# Side-chain replacements in a nanobody against an EthD family reductase

The nanobody covered a glutamate-rich helical face and the neighbouring strands of its target, an EthD family reductase from Chloroflexota. All structures and effects were computed, and none was confirmed by experiment.

Target sequence: MKLVALYKKPADPEAFEKRYFEGHAPLMEQVPGLQEMKITRFKRTLAGEGFYMMVEMDFGDKETFNAAMQSQEMAAAGKDVNEFAADILTLMIAK

Starting nanobody: DVQLQASGGGSVQAGGSLRLSCVASQNILSFTVLGWYRQVPGSQRERVALIHKDKLIYAGSVEGRFTISRDNAKNSIYLQMNNLKPEDSAVYYCRALGRETYWGQGTQVTVSS

A model of the two together, with the target as the first chain:
């Protein structure tokens, strides 16, 4: 099971990248059970709403995912991302 | 591209010690997180130890026995493993996180009783 974060284009992409990777991503790495963090940056939109970046956080099985979602480390990561990206973030659960 | 080369694995009896090394092809100061993970075949990969700035994080199963460290001048990350147990047997992988994420090649650690 995966946690998927989808970000609209930020006002300042370089400042967003710095804030994300220097501040937020280290918090996500500390979440228990994280198997992989896959980062996709989008070139352009062919149709529909455009997005800037997607982060897929793979936790493996459902039991590990549920424990991660209840962890204090996930709560801290969630609080952190809302400080700088709440207006551009869509957060989804994927299989 | 960044390459991470892990070494120092091997076979040891329970209670023994090993030191793993991981050499990066680029300056490790460019990464915000450095760490070690391990995996037993058929199981999910587990975090063993991380460095983020001056914060060190260990899995509960290795705390007090393992020490993560780095040498910035040598672009190297280390895992000192003391008082090894059979349950520590796994393939160990180094990891780096920056604007991208990277895994090293694995090094096998085998602890016999």
């Amino acid at each position: 099971m995966k946690l998927v974060a989808l970000y609209k284009k930020p006002a300042d992409p370089e400042a967003f990248e710095k804030r994300y990777f220097e501040g937020h991503a280290p918090l996500m790495e500390q979440v228990p059970g994280l198997q992989e963090m896959k980062i996709t940056r989008f070139k352009r939109t062919l149709a529909g709403e455009g997005f800037y970046m997607m982060v897929e956080m793979d936790f493996g099985d459902k039991e590990t995912f549920n424990a991660a979602m209840q962890s204090q480390e996930m709560a801290a990561a969630g609080k952190d991302v809302n400080e700088f990206a709440a207006d551009i973030l869509t957060l989804m659960i994927a299989k | 591209d960044v390459q991470l080369q892990a070494s120092g694995g091997g076979s040891v009896q329970a209670g023994g010690s090993l030191r793993l090394s991981c050499v990066a092809s680029q300056n490790i100061l460019s990464f915000t997180v450095l760490g070690w993970y391990r995996q037993v075949p058929g199981s999910q990969r587990e975090r063993v130890a991380l460095i983020h700035k001056d914060k060190l994080i260990y899995a509960g199963s290795v705390e007090g026995r393992f020490t993560i460290s780095r040498d910035n001048a040598k672009n190297s990350i280390y895992l000192q493993m003391n008082n090894l147990k059979p349950e520590d047997s796994a393939v160990y992988y180094c990891r780096a996180l920056g604007r991208e994420t990277y895994w090293g090649q694995g090094t096998q650690v085998t602890v016999s009783s």

Residues were numbered sequentially along each chain, without an antibody numbering scheme. Each design was made from the running best, initially the starting nanobody, and compared with it. All replacements were in the binder.

## K55P

K55, in CDR2, hydrogen-bonded to target Q30. With K55P, the predicted association deteriorated sharply, and the binder could not be placed reliably. Proline cannot donate that bond and may also have distorted the loop.

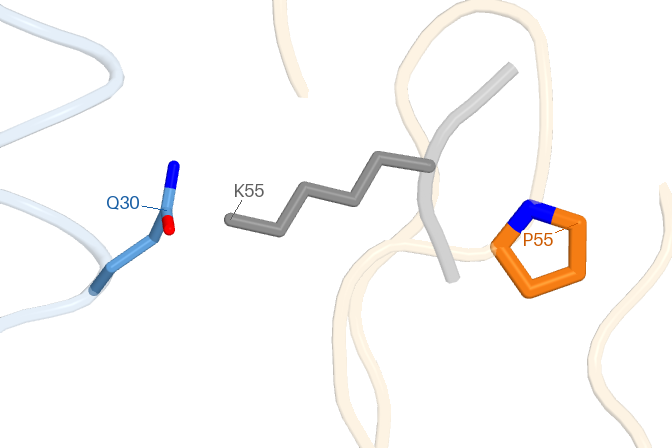
K55P superimposed on the earlier pose near target Q30, with the old side chain gray, the new one orange and target residues blue. Only one of the repeated predictions is pictured each time, with dashes for its possible hydrogen bonds; only those that persist from model to model count as bonds in the text.

## T32S

T32, in CDR1, hydrogen-bonded to the backbone of target F21 and lay against target E22. Relative to the running best, T32S raised predicted affinity and was carried forward. Serine kept the bond but lost the E22 contact. Threonine's methyl group thus appeared dispensable, although the contacts did not explain the gain.

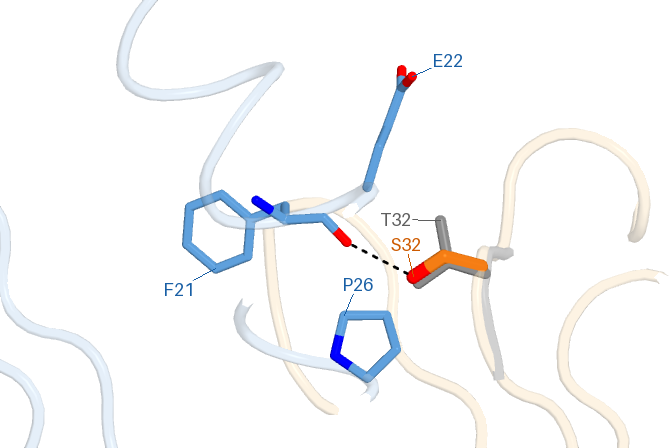
T32S with target F21, E22 and P26.

## H52Y, L97M and T101L

H52 in CDR2 touched target P26. In CDR3, L97 touched target A25 and P26, and T101 hydrogen-bonded to the target's M37 backbone. The triple mutant was expected to bind far less avidly than the running best, and had no dependable binding mode. Added bulk or the loss of threonine's hydroxyl may have contributed.

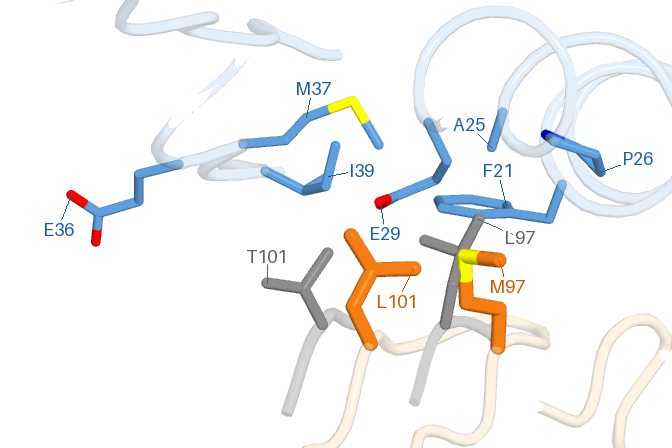
L97M and T101L with target A25, P26 and M37.

## R95V

R95, at the base of CDR3, formed salt bridges with target E29 and E36 and also rested against E29. With R95V, the modelled association weakened greatly, leaving the binder's position uncertain. Short, uncharged valine probably left both carboxylates without their positive partner.

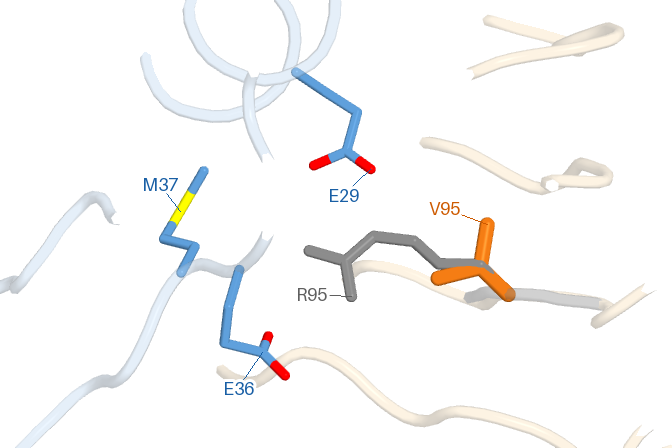
R95V superimposed on the earlier pose near target E29, E36 and M37.

## I57V, G98K and E100D

I57 in CDR2 touched target Q30. In CDR3, G98 grazed target F21 and E100 formed a salt bridge with target R41. Together, the replacements raised predicted affinity, and all three joined T32S in the running best.

V57 still touched Q30, K98 only grazed F21, and D100 gave up the salt bridge for faint contact with target F21 and I39. Binder K55 gained packing against Q30, while binder R95 lost its packing against target E29. These shifts did not explain the gain, and no replacement could be credited alone.

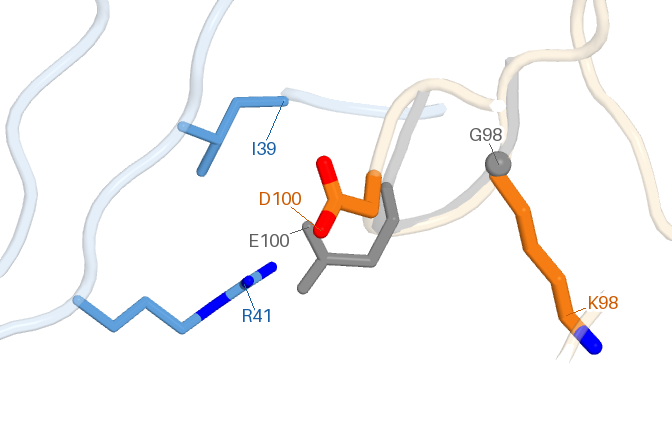
E100D and G98K with target I39 and R41.

## I28V

I28, in CDR1, had no persistent contact with the target. The I28V mutant was expected to bind about as avidly as the running best, and was not retained. Valine also stayed clear of the target, which probably explained the indifference.

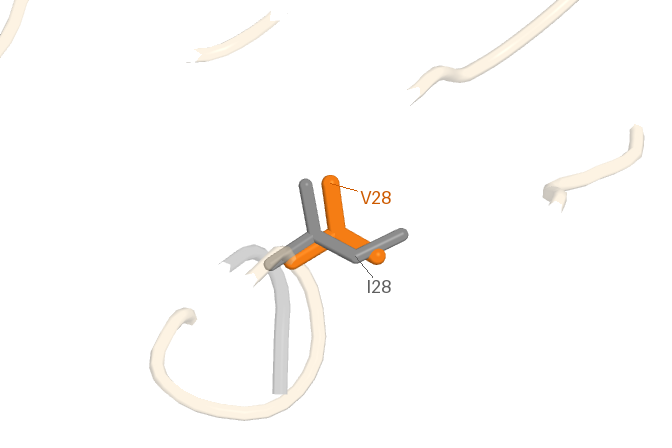
I28V, with no target residue near enough to be drawn.

## T101Y

T101 lay against target M37 and hydrogen-bonded to its backbone. With T101Y, the computed association deteriorated sharply. Tyrosine touched target E29, M37 and I39 and hydrogen-bonded to E29, but the backbone bond was gone. Binder R47 and L50 also lost contact with target Q30, suggesting that the ring displaced the binder.

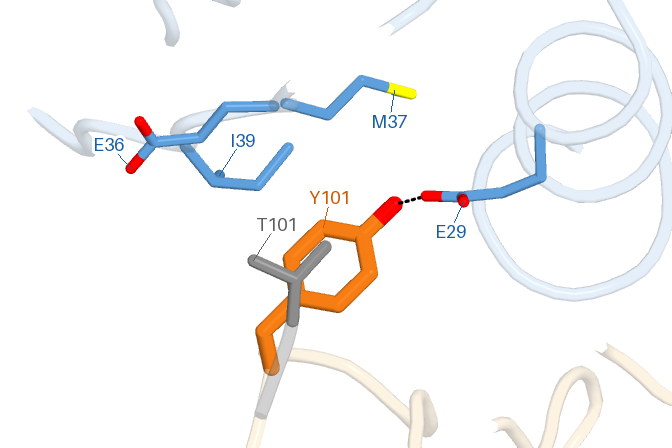
T101Y with target E29, M37 and I39.

## K55N, L97R and R99K

K55 bonded to and touched target Q30, and L97 covered target F21, A25 and P26. R99, in CDR3, formed salt bridges with target E14 and E17, lay along E17 and F21, and bonded through its backbone to target R41. The combination greatly lowered predicted affinity and yielded no reliable placement. Putting a charge on the nonpolar patch under L97 was one plausible cause among the three.

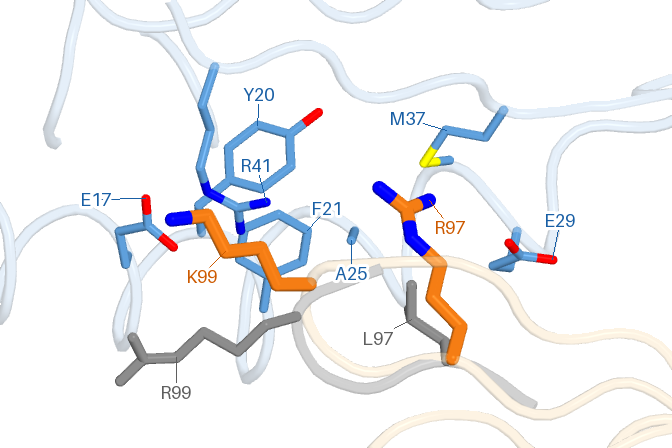
L97R and R99K superimposed on the earlier pose near target E17, F21 and A25.

## L50W

L50, in CDR2, rested against target E29 and Q30. The L50W mutant was expected to bind far less avidly than the running best. Tryptophan touched only Q30, while binder V33 lost E29 and binder K55 lost Q30. The large ring probably disturbed the fit of its neighbours against the helix.

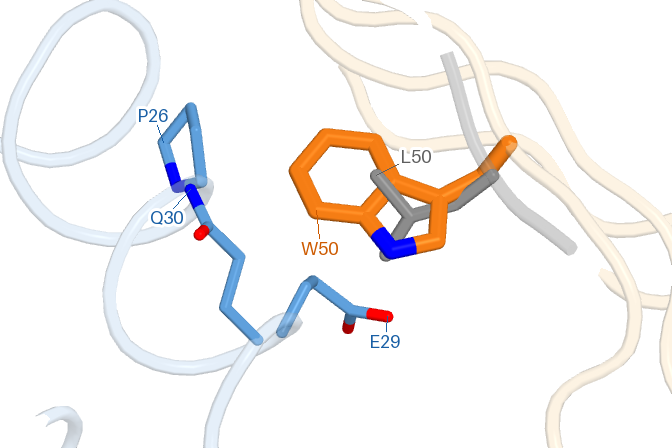
L50W with target P26, E29 and Q30.

## K98G, R99Y and T101A

K98 grazed target F21, R99 paired with target E14 and E17, and T101 bonded to the target's M37 backbone. With these replacements, the predicted association deteriorated. G98 still grazed F21. Y99 touched target E17, K18 and F21 and kept the backbone bond to R41, but had no salt bridges, and A101 only brushed target M37 and I39. The lost polar interactions at either position could have been responsible.

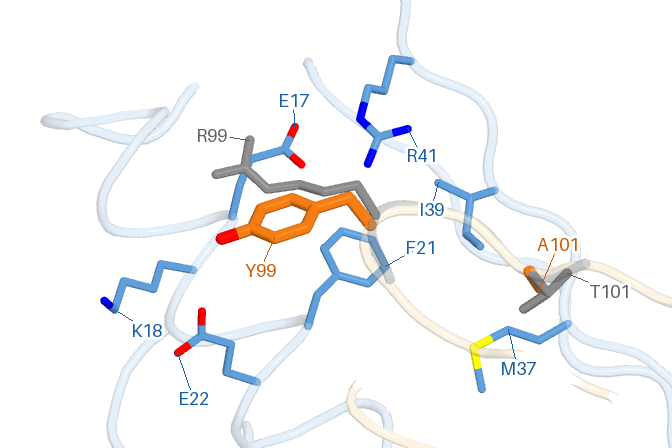
R99Y and T101A with target E17, K18, F21, M37 and I39.

## L97F

L97 covered target F21, A25 and P26. Against the running best, L97F greatly lowered predicted affinity. Phenylalanine kept F21 and A25 but exchanged P26 for target M37 and I39. Binder S32 lost its bond to F21, L50 its contact with target E29, and R95 its bridge to target E36, while R99 approached the like-charged target R41. The ring seemed to fit only by shifting the surrounding interface.

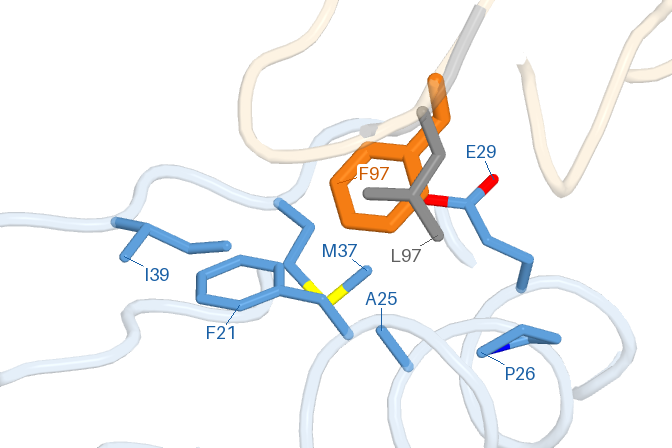
L97F with target F21, A25, P26, M37 and I39.

## R99F

R99 bridged target E14 and E17 and lay along E17 and F21. The R99F mutant was expected to bind less avidly than the running best. Phenylalanine preserved the packing and the backbone bond to target R41, but neither salt bridge. As with tyrosine earlier, a ring apparently substituted for arginine's nonpolar surface but not its charge.

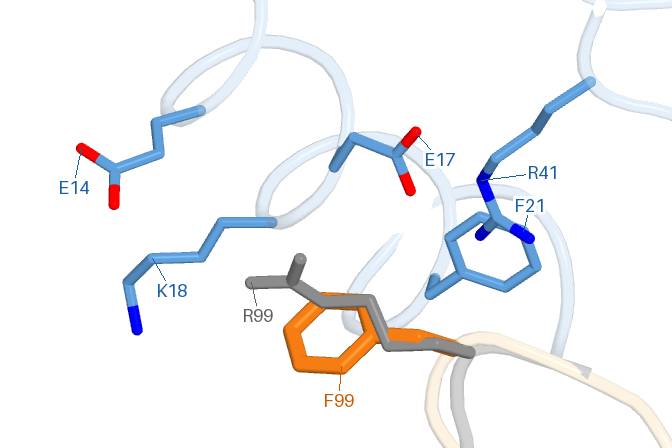
R99F with target E14, E17, F21 and R41.

## T101F

T101 touched target M37 and bonded to its backbone. With T101F, the modelled association weakened greatly. The ring reached target E29, M37 and I39 without forming that bond. Binder R95 and W103 lost their polar links to target E36, and L50 lost target Q30. Together with T101Y, this suggested that the site suited a small hydrogen-bonding residue better than a ring.

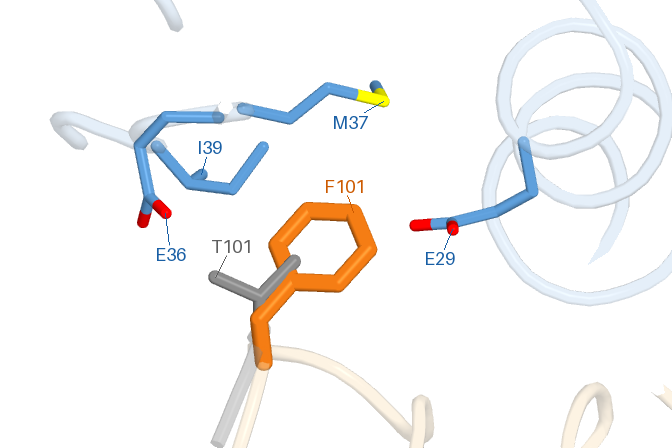
T101F with target E29, E36, M37 and I39.

## V33L, L50R and V57T

V33 in CDR1 touched target P26 and E29, L50 touched target E29 and Q30, and V57 touched Q30. The three replacements together lowered predicted affinity steeply.

L33 kept its contacts, and R50 bridged E29, bonded to the P26 backbone and touched Q30. Binder R47 and Y37 also gained interactions with E29. However, T57 and binder K55 lost Q30, and binder R95 lost target E36. Further contacts with E29 apparently did not offset these losses.

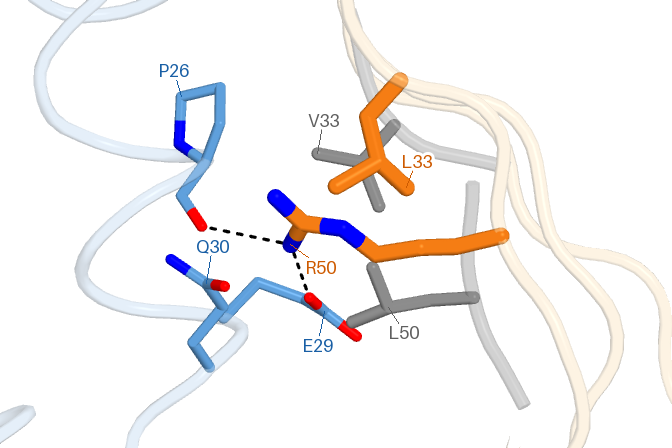
L50R and V33L with target P26, E29 and Q30.

## L50W, H52V and K55R

In CDR2, L50 touched target E29 and Q30, H52 touched target P26, and K55 bonded to and touched Q30. This mutant was expected to bind less avidly than the running best.

W50 bonded to the E29 backbone, V52 touched P26 and Q30, and R55 kept only the hydrogen bond to Q30. Binder R47 gained a bridge to E29 but lost its bond to the Q30 backbone, and binder V33 lost P26. The penalty was milder than for L50W alone, perhaps because the smaller V52 made room for the ring.

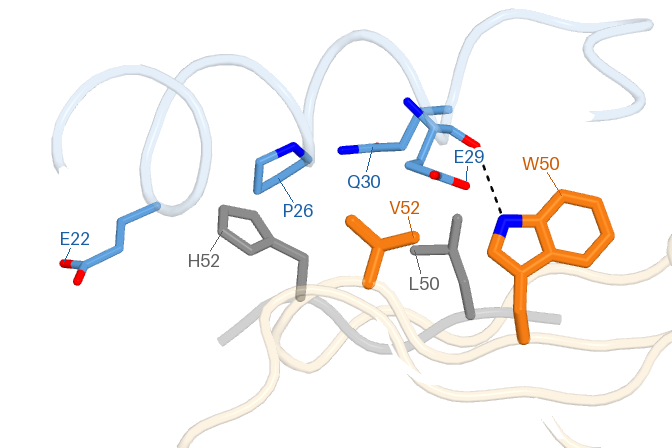
H52V and L50W with target P26, E29 and Q30.

## K55S, L97T and R99A

K55 engaged target Q30, L97 covered target F21, A25 and P26, and R99 bridged target E14 and E17. With all three shortened, the predicted association deteriorated sharply, and no trustworthy arrangement emerged. Losing reach and charge across the helical face was a likely cause, though the effects could not be separated.

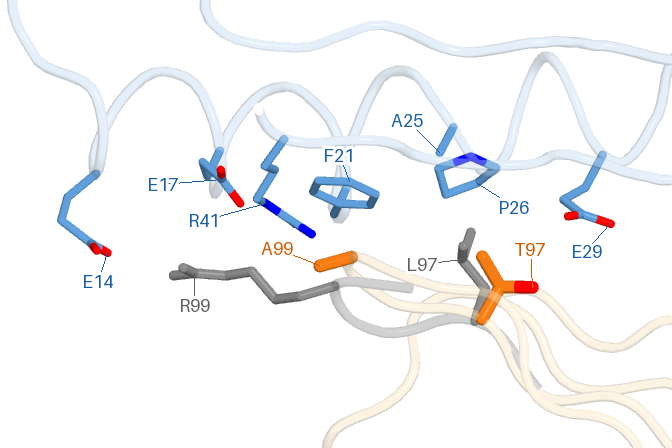
R99A and L97T superimposed on the earlier pose near target E14, E17, F21 and A25.

## L50Y, R95Y and R99W

L50 touched target E29 and Q30, R95 bridged target E29 and E36, and R99 bridged target E14 and E17. The aromatic replacements greatly lowered predicted affinity and left the binding mode unresolved. Removing both arginines from this acidic surface probably contributed, as the single replacements at 95 and 99 had suggested.

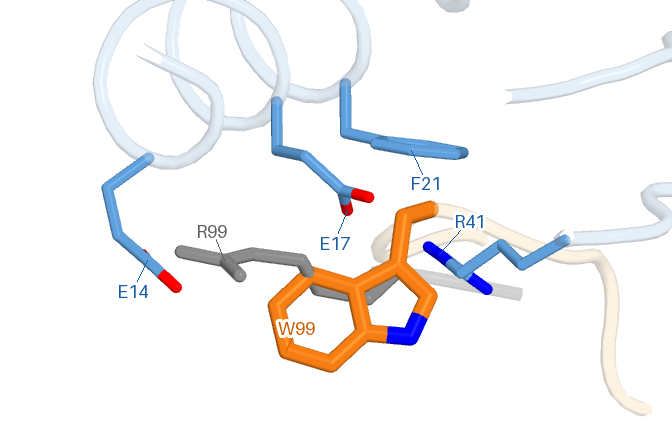
R99W superimposed on the earlier pose near target E14, E17, F21 and R41.

## Final design and the target's preferences

The best design carried T32S, I57V, G98K and E100D. It had a confidently modelled interface and was predicted to bind far better than the starting nanobody.

Final nanobody: DVQLQASGGGSVQAGGSLRLSCVASQNILSFSVLGWYRQVPGSQRERVALIHKDKLVYAGSVEGRFTISRDNAKNSIYLQMNNLKPEDSAVYYCRALKRDTYWGQGTQVTVSS

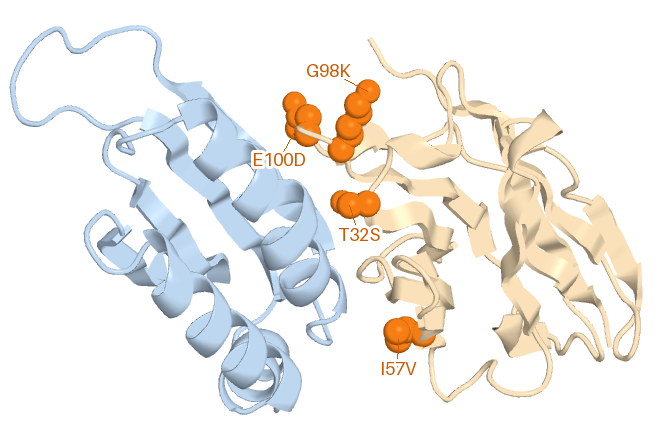
The final complex, with the target pale blue, the binder pale orange and side chains differing from the start as orange spheres.

The predictions favored arginine at binder positions 95 and 99, opposite target E29/E36 and E14/E17 respectively. They favored small hydroxyl residues against the target backbone, with serine at 32 for F21 and threonine at 101 for M37. Leucine suited position 97, over target F21, A25 and P26, and position 50, over target E29 and Q30, where binder K55 and V57 also met Q30. Binder framework residues Q44, R47 and W103 supplied further hydrogen bonds but were never varied. The salt bridge from position 100 to target R41 appeared dispensable.

The predictions disfavored removing either arginine, placing proline at 55, and putting aromatic rings at 50, 97 or 101, where new contacts came at the expense of established ones.